Mutations in a minibinder against serine acetyltransferase

The target is serine acetyltransferase from Vibrionaceae.

Target sequence, possibly a single domain of the enzyme: MLLLIRLVTYCIRRILGINSQISYQCAIGRRVRLPHRGDGVIISKYASIGNGVTIFQQVTIGINESKDEKNKKIIIGDGCYISSGAKIISCRLGDNVKVAPNRVVYKDANDNETLL

Starting binder sequence: QIEIDPEDSDEDVYQRLLIAFSTGDPEFIAKFYKKVLKKMAGKKFSKKTRFLMGLAGIIAILAEIAANN

Every structure and every effect on binding described here is computed rather than measured.

1. With E11D/S22Q, the predicted interaction is essentially undisturbed, and the starting binder remains the working design. In the binder's first helix, Asp11 gains a salt bridge to target Arg33. Gln22 gives up serine's hydrogen bonds to target Ser20 and Ile22, but packs more broadly and reaches the backbone of target Arg37. These gains may be offset by contacts lost at binder Asp12, Gln15 and Ile19.

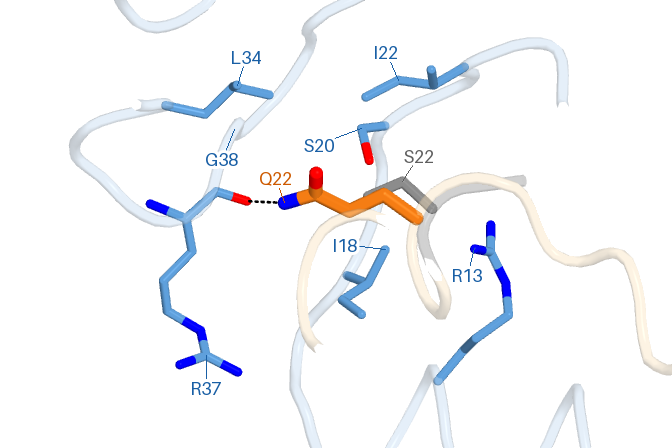
S22Q, with the old side chain in gray, the new one in orange, and target residues including Ser20, Ile22 and Arg37 in blue. Dashes in these pictures mark polar contacts in a single prediction; the text follows the consensus of the predictions, so the two can differ.

2. S22D yields a binder predicted to grip the target far less firmly than the working design. Binder Ser22 hydrogen-bonds to target Ser20 and rests against target Ile22, whereas the aspartate candidate cannot be placed reliably. A plausible inference is that a short, negatively charged side chain is costly to bury in this partly hydrophobic site.

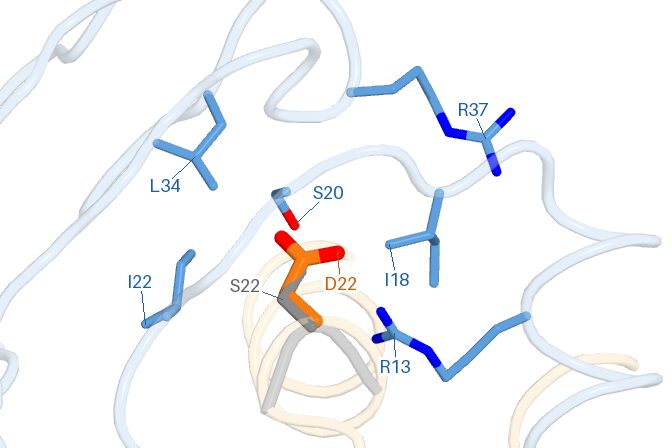
S22D among target Arg13, Ile18, Ser20 and Ile22.

3. The modelled interaction of the Q1Y/G24W candidate loses strength against the working design. Beforehand, binder Gln1 pairs with the target backbone at Tyr24, Cys26 and Ile28, while binder Gly24 only grazes target Thr9 and Arg13. With both aromatic residues present, no dependable arrangement emerges, so the loss cannot be assigned to either.

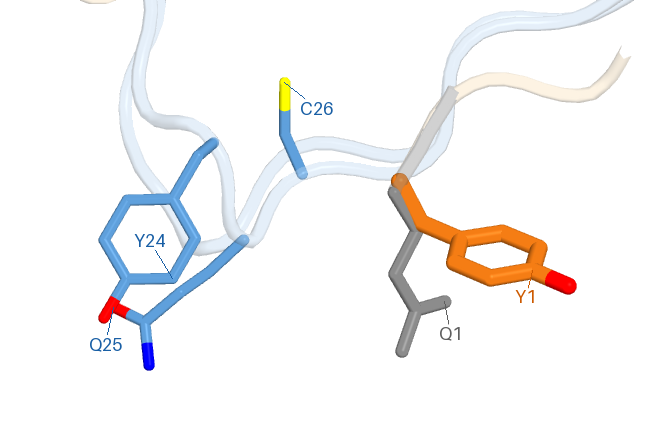
Q1Y beside target Tyr24, Gln25 and Cys26.

4. Due to I19L/L62P, the predicted interaction is undermined. Binder Leu19 keeps target Ile28 and Leu34 but lets go of Ile22. In the binder's third helix, Pro62 retains target Ile5 but not Val8, and binder Ala66 leaves target Met1. Proline lacks the backbone hydrogen that a helix needs, so distortion is a likely contributor, although neither mutation is tested alone.

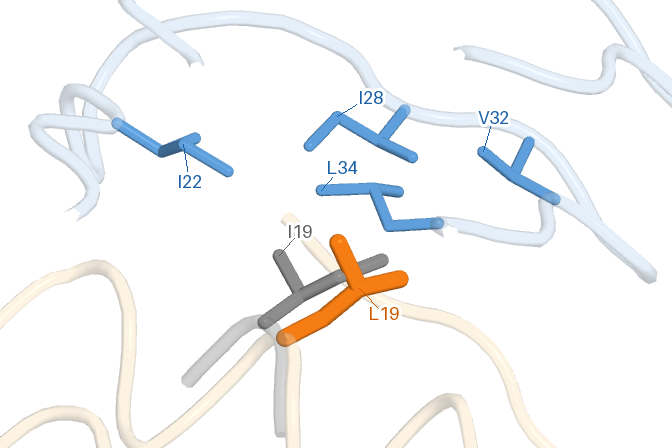
I19L with target Ile22, Ile28, Val32 and Leu34.

5. G24D/D25E yields a binder expected to hold the target about as firmly as the working design, and is not kept. Binder Asp24 forms a salt bridge with target Arg13, and Glu25 forms another with target Arg6 while staying against target Tyr24. The new charge pairs may only repay the cost of displacing water.

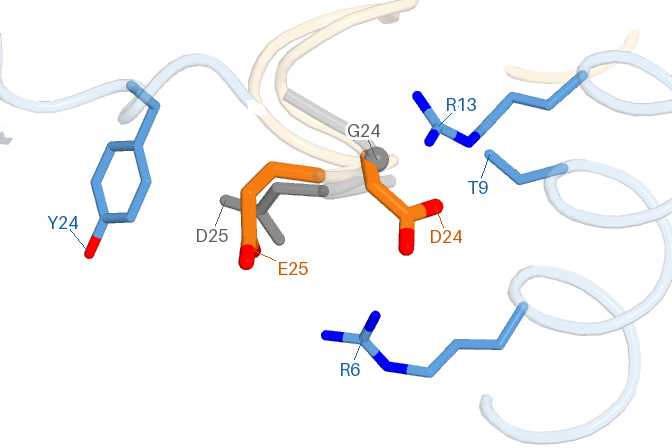
G24D/D25E with target Arg6, Thr9, Arg13 and Tyr24.

6. The computed interaction of the T23V/G24Y candidate is weaker than that of the working design. Binder Val23 meets target Tyr24 as threonine did, and the new tyrosine lies against target Thr9, Tyr10 and Arg13. However, binder Gln1, Tyr14 and Ile19 all shed contacts, suggesting that room for the ring comes at the expense of the fit elsewhere.

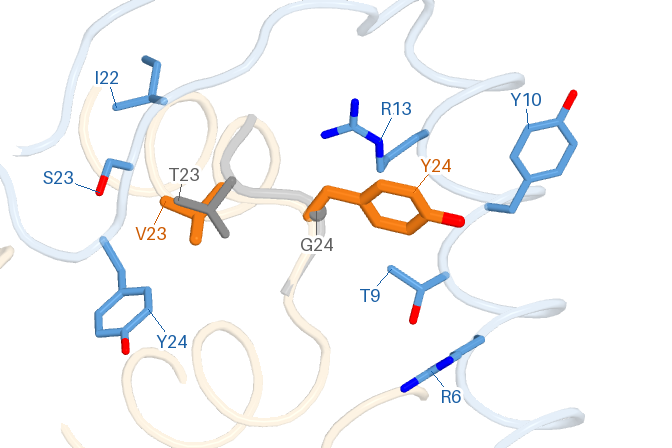
T23V/G24Y near target Thr9, Tyr10, Arg13 and Tyr24.

7. Due to R16Q/S22H, the predicted interaction is reinforced, and this candidate becomes the working design. Binder Gln16 keeps arginine's hydrogen bond to the target backbone at Gly29 and adds one at Val32, as suits an amide that can both donate and accept. His22 preserves serine's contacts while reaching target Ile18, Leu34, Gly38 and the Arg37 backbone. Binder Ile2 and Glu3 also engage target Ile28. Either mutation, or both, could account for the gain.

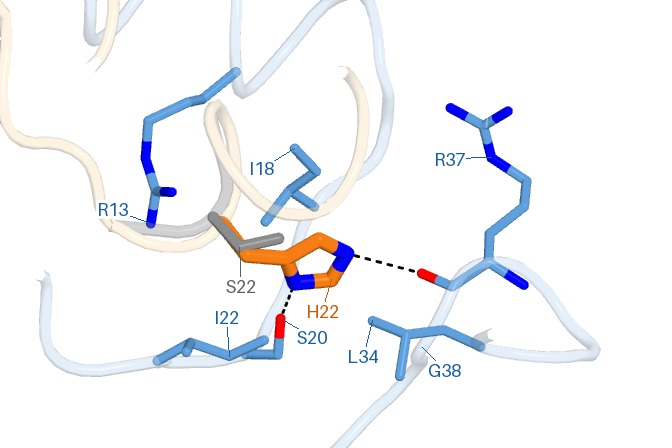
S22H among target Ile18, Ser20, Ile22, Leu34, Arg37 and Gly38.

8. I29W yields a binder modelled to grip the target far less firmly than the working design. Ile29, in the binder's second helix, hardly reaches target Thr9, and tryptophan finds no lasting partner. Meanwhile binder Gln1, Ile2 and Glu3 lose their hold on target Ile28. The large ring may disturb how the binder sits, but its local contacts do not explain so large a loss.

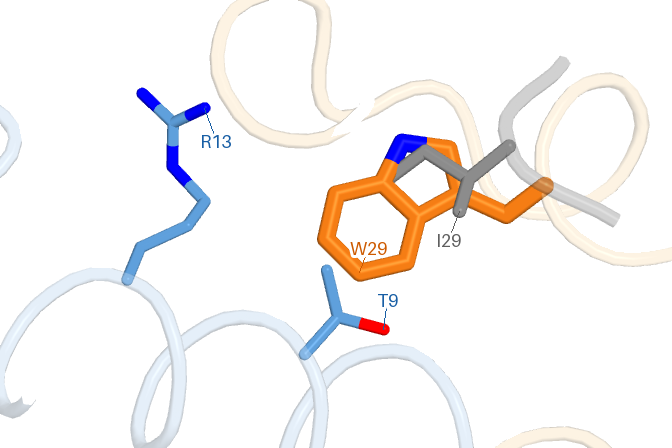
I29W with target Thr9 and Arg13.

9. The interaction made by the Q15I/I65M candidate keeps roughly the predicted strength of the working design, which stays unchanged. Binder Ile15 cannot make glutamine's hydrogen bond to the backbone of target Leu34 and packs against that residue instead, apparently an even exchange. Binder Met65 touches target Met1 just as isoleucine did.

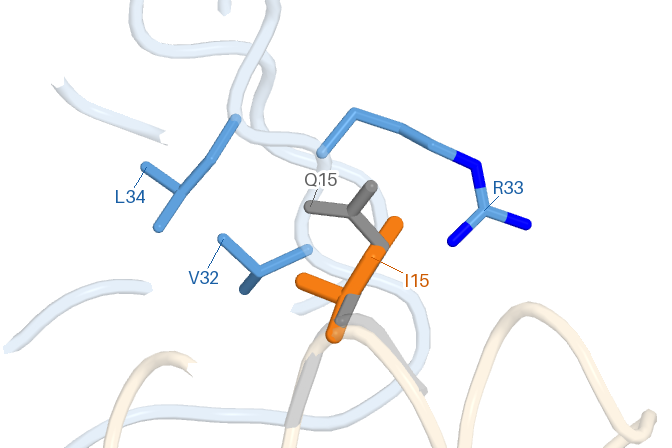
Q15I beside target Val32, Arg33 and Leu34.

10. With F21Y, the computed interaction is largely undisturbed, and the mutation is not retained. Either ring lies against Ile12 and Leu16 of the target helix, with the same backbone hydrogen bond to target Arg13. Tyrosine also reaches target Ile18, while binder His22 loses target Leu34. The shared aromatic ring seems to matter more than the added hydroxyl.

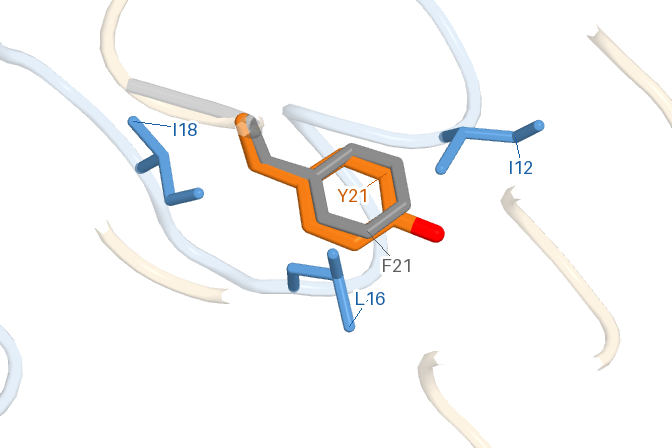
F21Y with target Ile12, Leu16 and Ile18.

11. H22Q/L52I yields a binder predicted to grip about as firmly as the working design, which again stands. Binder Gln22 loses histidine's hydrogen bonds to target Ser20 and Ile22, yet packs against both and still bonds to the target Arg37 backbone. Binder Ile52 takes over leucine's contact with target Leu16. Both replacements appear to be adequate stand-ins.

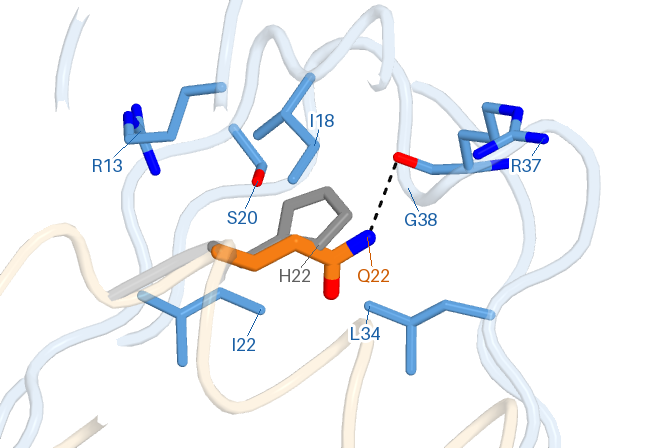
H22Q among target Ile18, Ser20, Ile22 and Arg37.

12. The modelled interaction of the H22R candidate gains strength over the working design, and the mutation is carried forward. Arginine packs along target Ile18, Ser20, Ile22 and Leu34 and keeps the hydrogen bond to the target Arg37 backbone. Its long stem and polar tip may suit this mixed surface. Still, hydrogen bonds disappear here and at binder Tyr14, Gln15 and Gln16, so the contacts do not fully explain the gain.

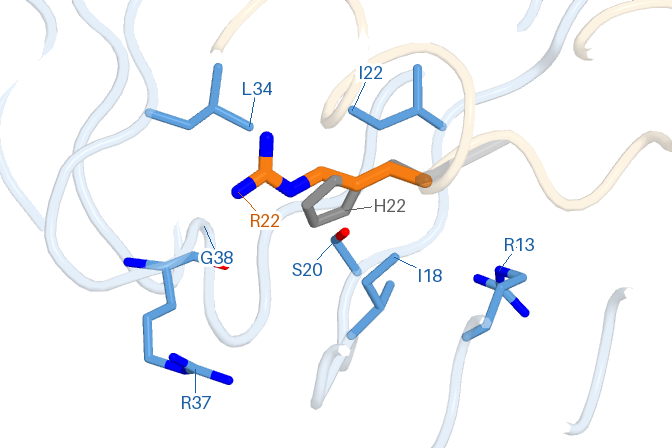
H22R among target Ile18, Ser20, Ile22, Leu34 and Arg37.

13. Due to D5Y/D8E, the predicted interaction is undermined. Both binder aspartates form salt bridges with target Arg30. Glu8 preserves its bridge, but the uncharged Tyr5 can only lie against the arginine. Although binder Glu7 supplies a new bridge, binder Ile2 and Glu3 part from target Ile28 and Gly29, suggesting a less favorable arrangement of the whole loop.

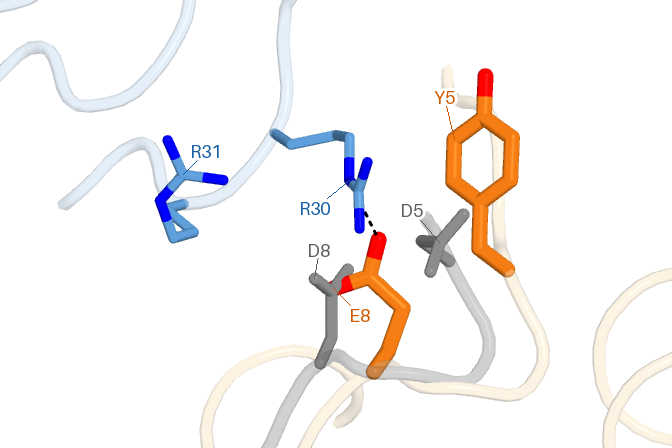
D5Y/D8E beside target Arg30 and Arg31.

14. I2T/R22H yields a binder expected to hold about as firmly as the working design, and is set aside. Binder Thr2 only brushes target Ile28, and Glu3 loses its backbone pairing there. Histidine restores hydrogen bonds to target Ser20 and Ile22, and binder Tyr14 and Gln15 regain theirs, perhaps in compensation. The tie suggests that arginine's advantage over histidine depends on context.

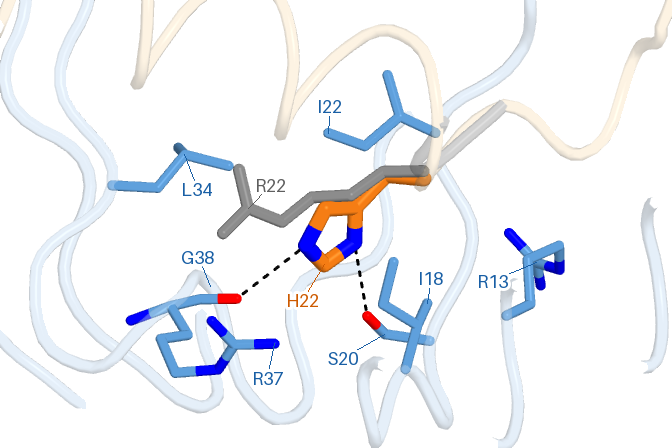
R22H among target Ile18, Ser20, Ile22 and Gly38.

15. The computed interaction of the F28L candidate loses strength against the working design. Leucine still touches target Tyr24, but probably matches its flat ring less well than phenylalanine does. Binder Arg22 also loses contact with target Ser20, and binder Leu55 with target Leu16, so the phenylalanine may help position the binder's helices too.

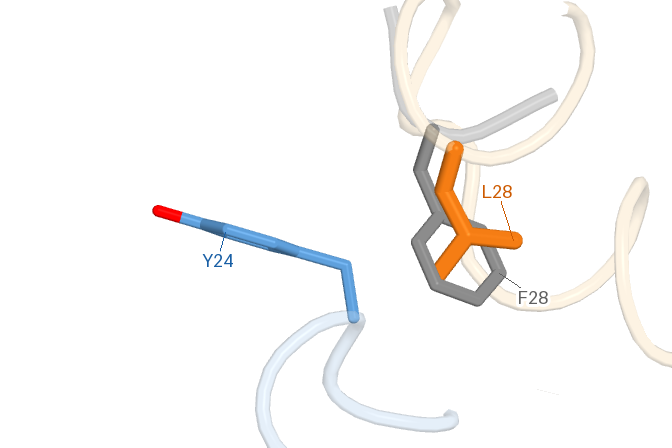
F28L beside target Tyr24.

16. Due to Q1G/R22S, the predicted interaction is reinforced, and this candidate becomes the working design. Binder Gly1 keeps the backbone bonds to target Cys26 and Ile28, which need no side chain. The restored Ser22 trades arginine's broad packing for hydrogen bonds to target Ser20 and Ile22, and binder Tyr14 again bonds to target Arg37. Glycine may let the chain end settle more easily, but its share of the gain is not isolated.

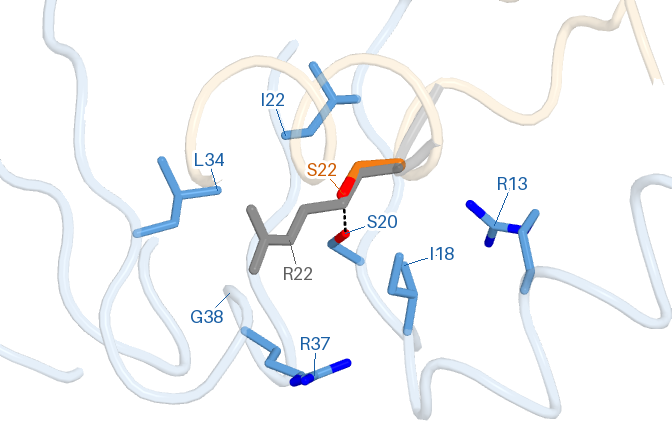
R22S among target Arg13, Ser20, Ile22 and Arg37.

17. G24Y yields a binder predicted to grip far less firmly than the working design. Tyrosine lies against target Tyr10 and Arg13, where glycine made almost no contact, and nothing is lost elsewhere, so contacts do not explain the result. This binder loop may need a shape or clearance that glycine, and aspartate in candidate 5, can provide but a bulky ring cannot.

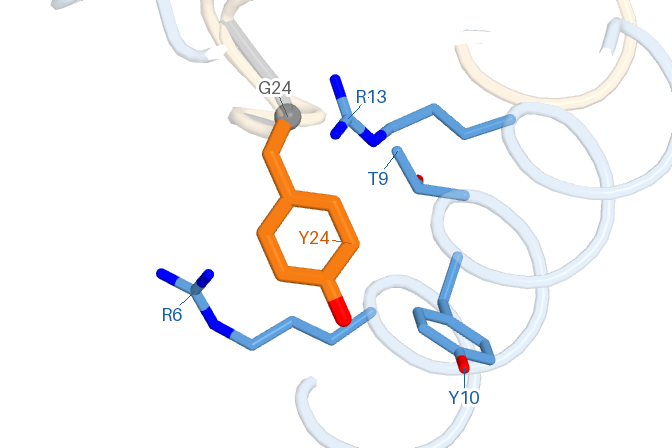
G24Y with target Arg6, Thr9, Tyr10 and Arg13.

18. The modelled interaction of the G1I/S22W candidate loses a great deal of strength against the working design. Binder Gly1 and Ser22 both pair with the target backbone, but their replacements give no trustworthy structure of the complex. Branching at the chain end or crowding by the rigid tryptophan could be responsible.

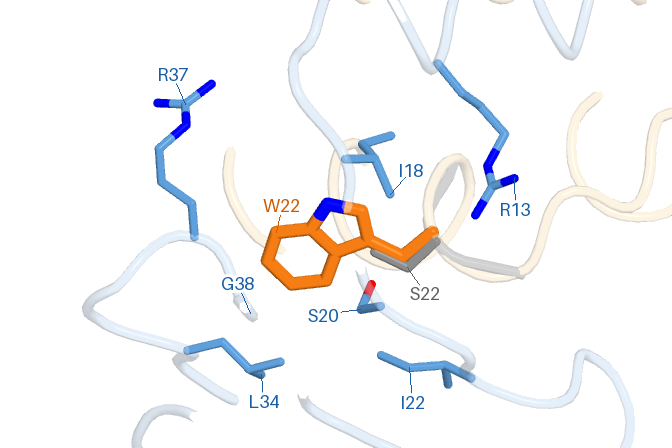
S22W among target Ile18, Ser20, Ile22 and Leu34.

19. Due to E3T/D8Y, the predicted interaction is severely undermined, and the working design stands. Binder Thr3 loses the backbone bond to target Ile28. Tyr8 exchanges a salt bridge with target Arg30 for packing and a hydrogen bond to the target Arg31 backbone, while binder Gln16 releases target Gly29. New contacts at binder Asp12 and Gln15 evidently do not compensate, perhaps because the loop loses charge and backbone pairing together.

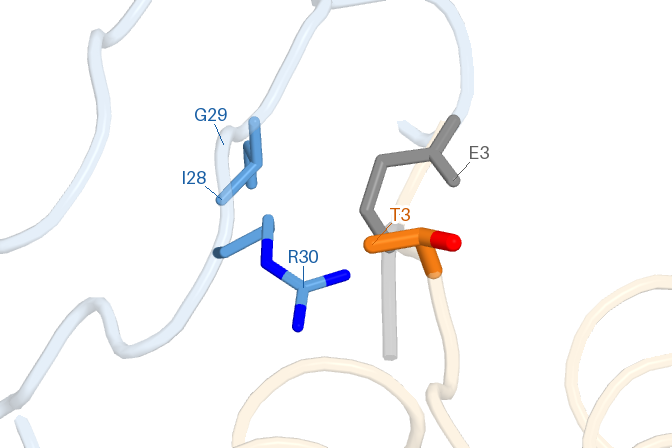
E3T beside target Ile28, Gly29 and Arg30.

The best design overall is candidate 16, which is predicted to bind far better than the starting binder, with a confidently modelled interface. Because position 22 returns to serine, its net change is Q1G/R16Q.

Final binder sequence: GIEIDPEDSDEDVYQQLLIAFSTGDPEFIAKFYKKVLKKMAGKKFSKKTRFLMGLAGIIAILAEIAANN

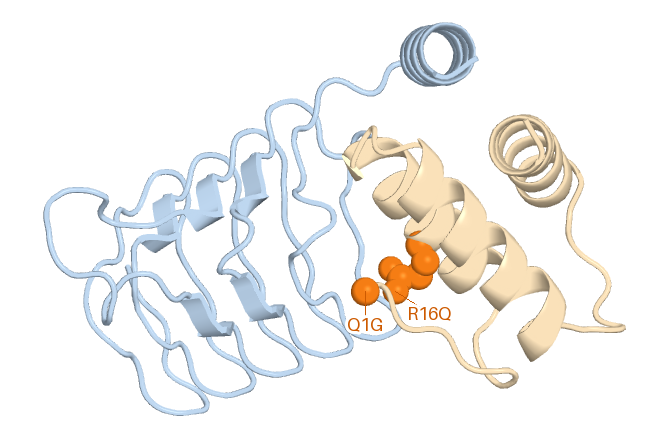
The final complex, with the target in pale blue, the binder in pale orange and the changes from the start, Q1G/R16Q, as orange spheres.

Along the target's loop from Cys26 to Arg33, the predictions favor backbone hydrogen bonds backed by complementary charge. Binder Gly1 and Glu3 pair with the target backbone, and the Gln16 amide bonds to it at Gly29 and Val32. Gly1 and Gln16 are favored together, though neither is tested alone. Acidic side chains at binder positions 5 and 8 meet target Arg30, and those at 11 and 12 meet target Arg33.

Against the target helix, the favored surface is hydrophobic: phenylalanine or tyrosine at binder position 21, together with Pro26, Leu52, Leu55, Ile59, Leu62 and Ala66. Elsewhere, binder Ile19 covers target Val32 and Leu34, and phenylalanine is preferred to leucine at binder position 28, against target Tyr24. Binder position 22 accepts hydrogen-bond donors of quite different lengths, namely serine, glutamine, histidine and arginine.

The predictions strongly disfavor aspartate at binder position 22, tyrosine at 24 and tryptophan at 29. Paired mutations also caution against proline at 62, tryptophan at 22 or 24, bulky hydrophobic residues at 1, and tyrosine in place of the acids facing target Arg30. Added contacts alone are a poor guide to predicted binding at this site.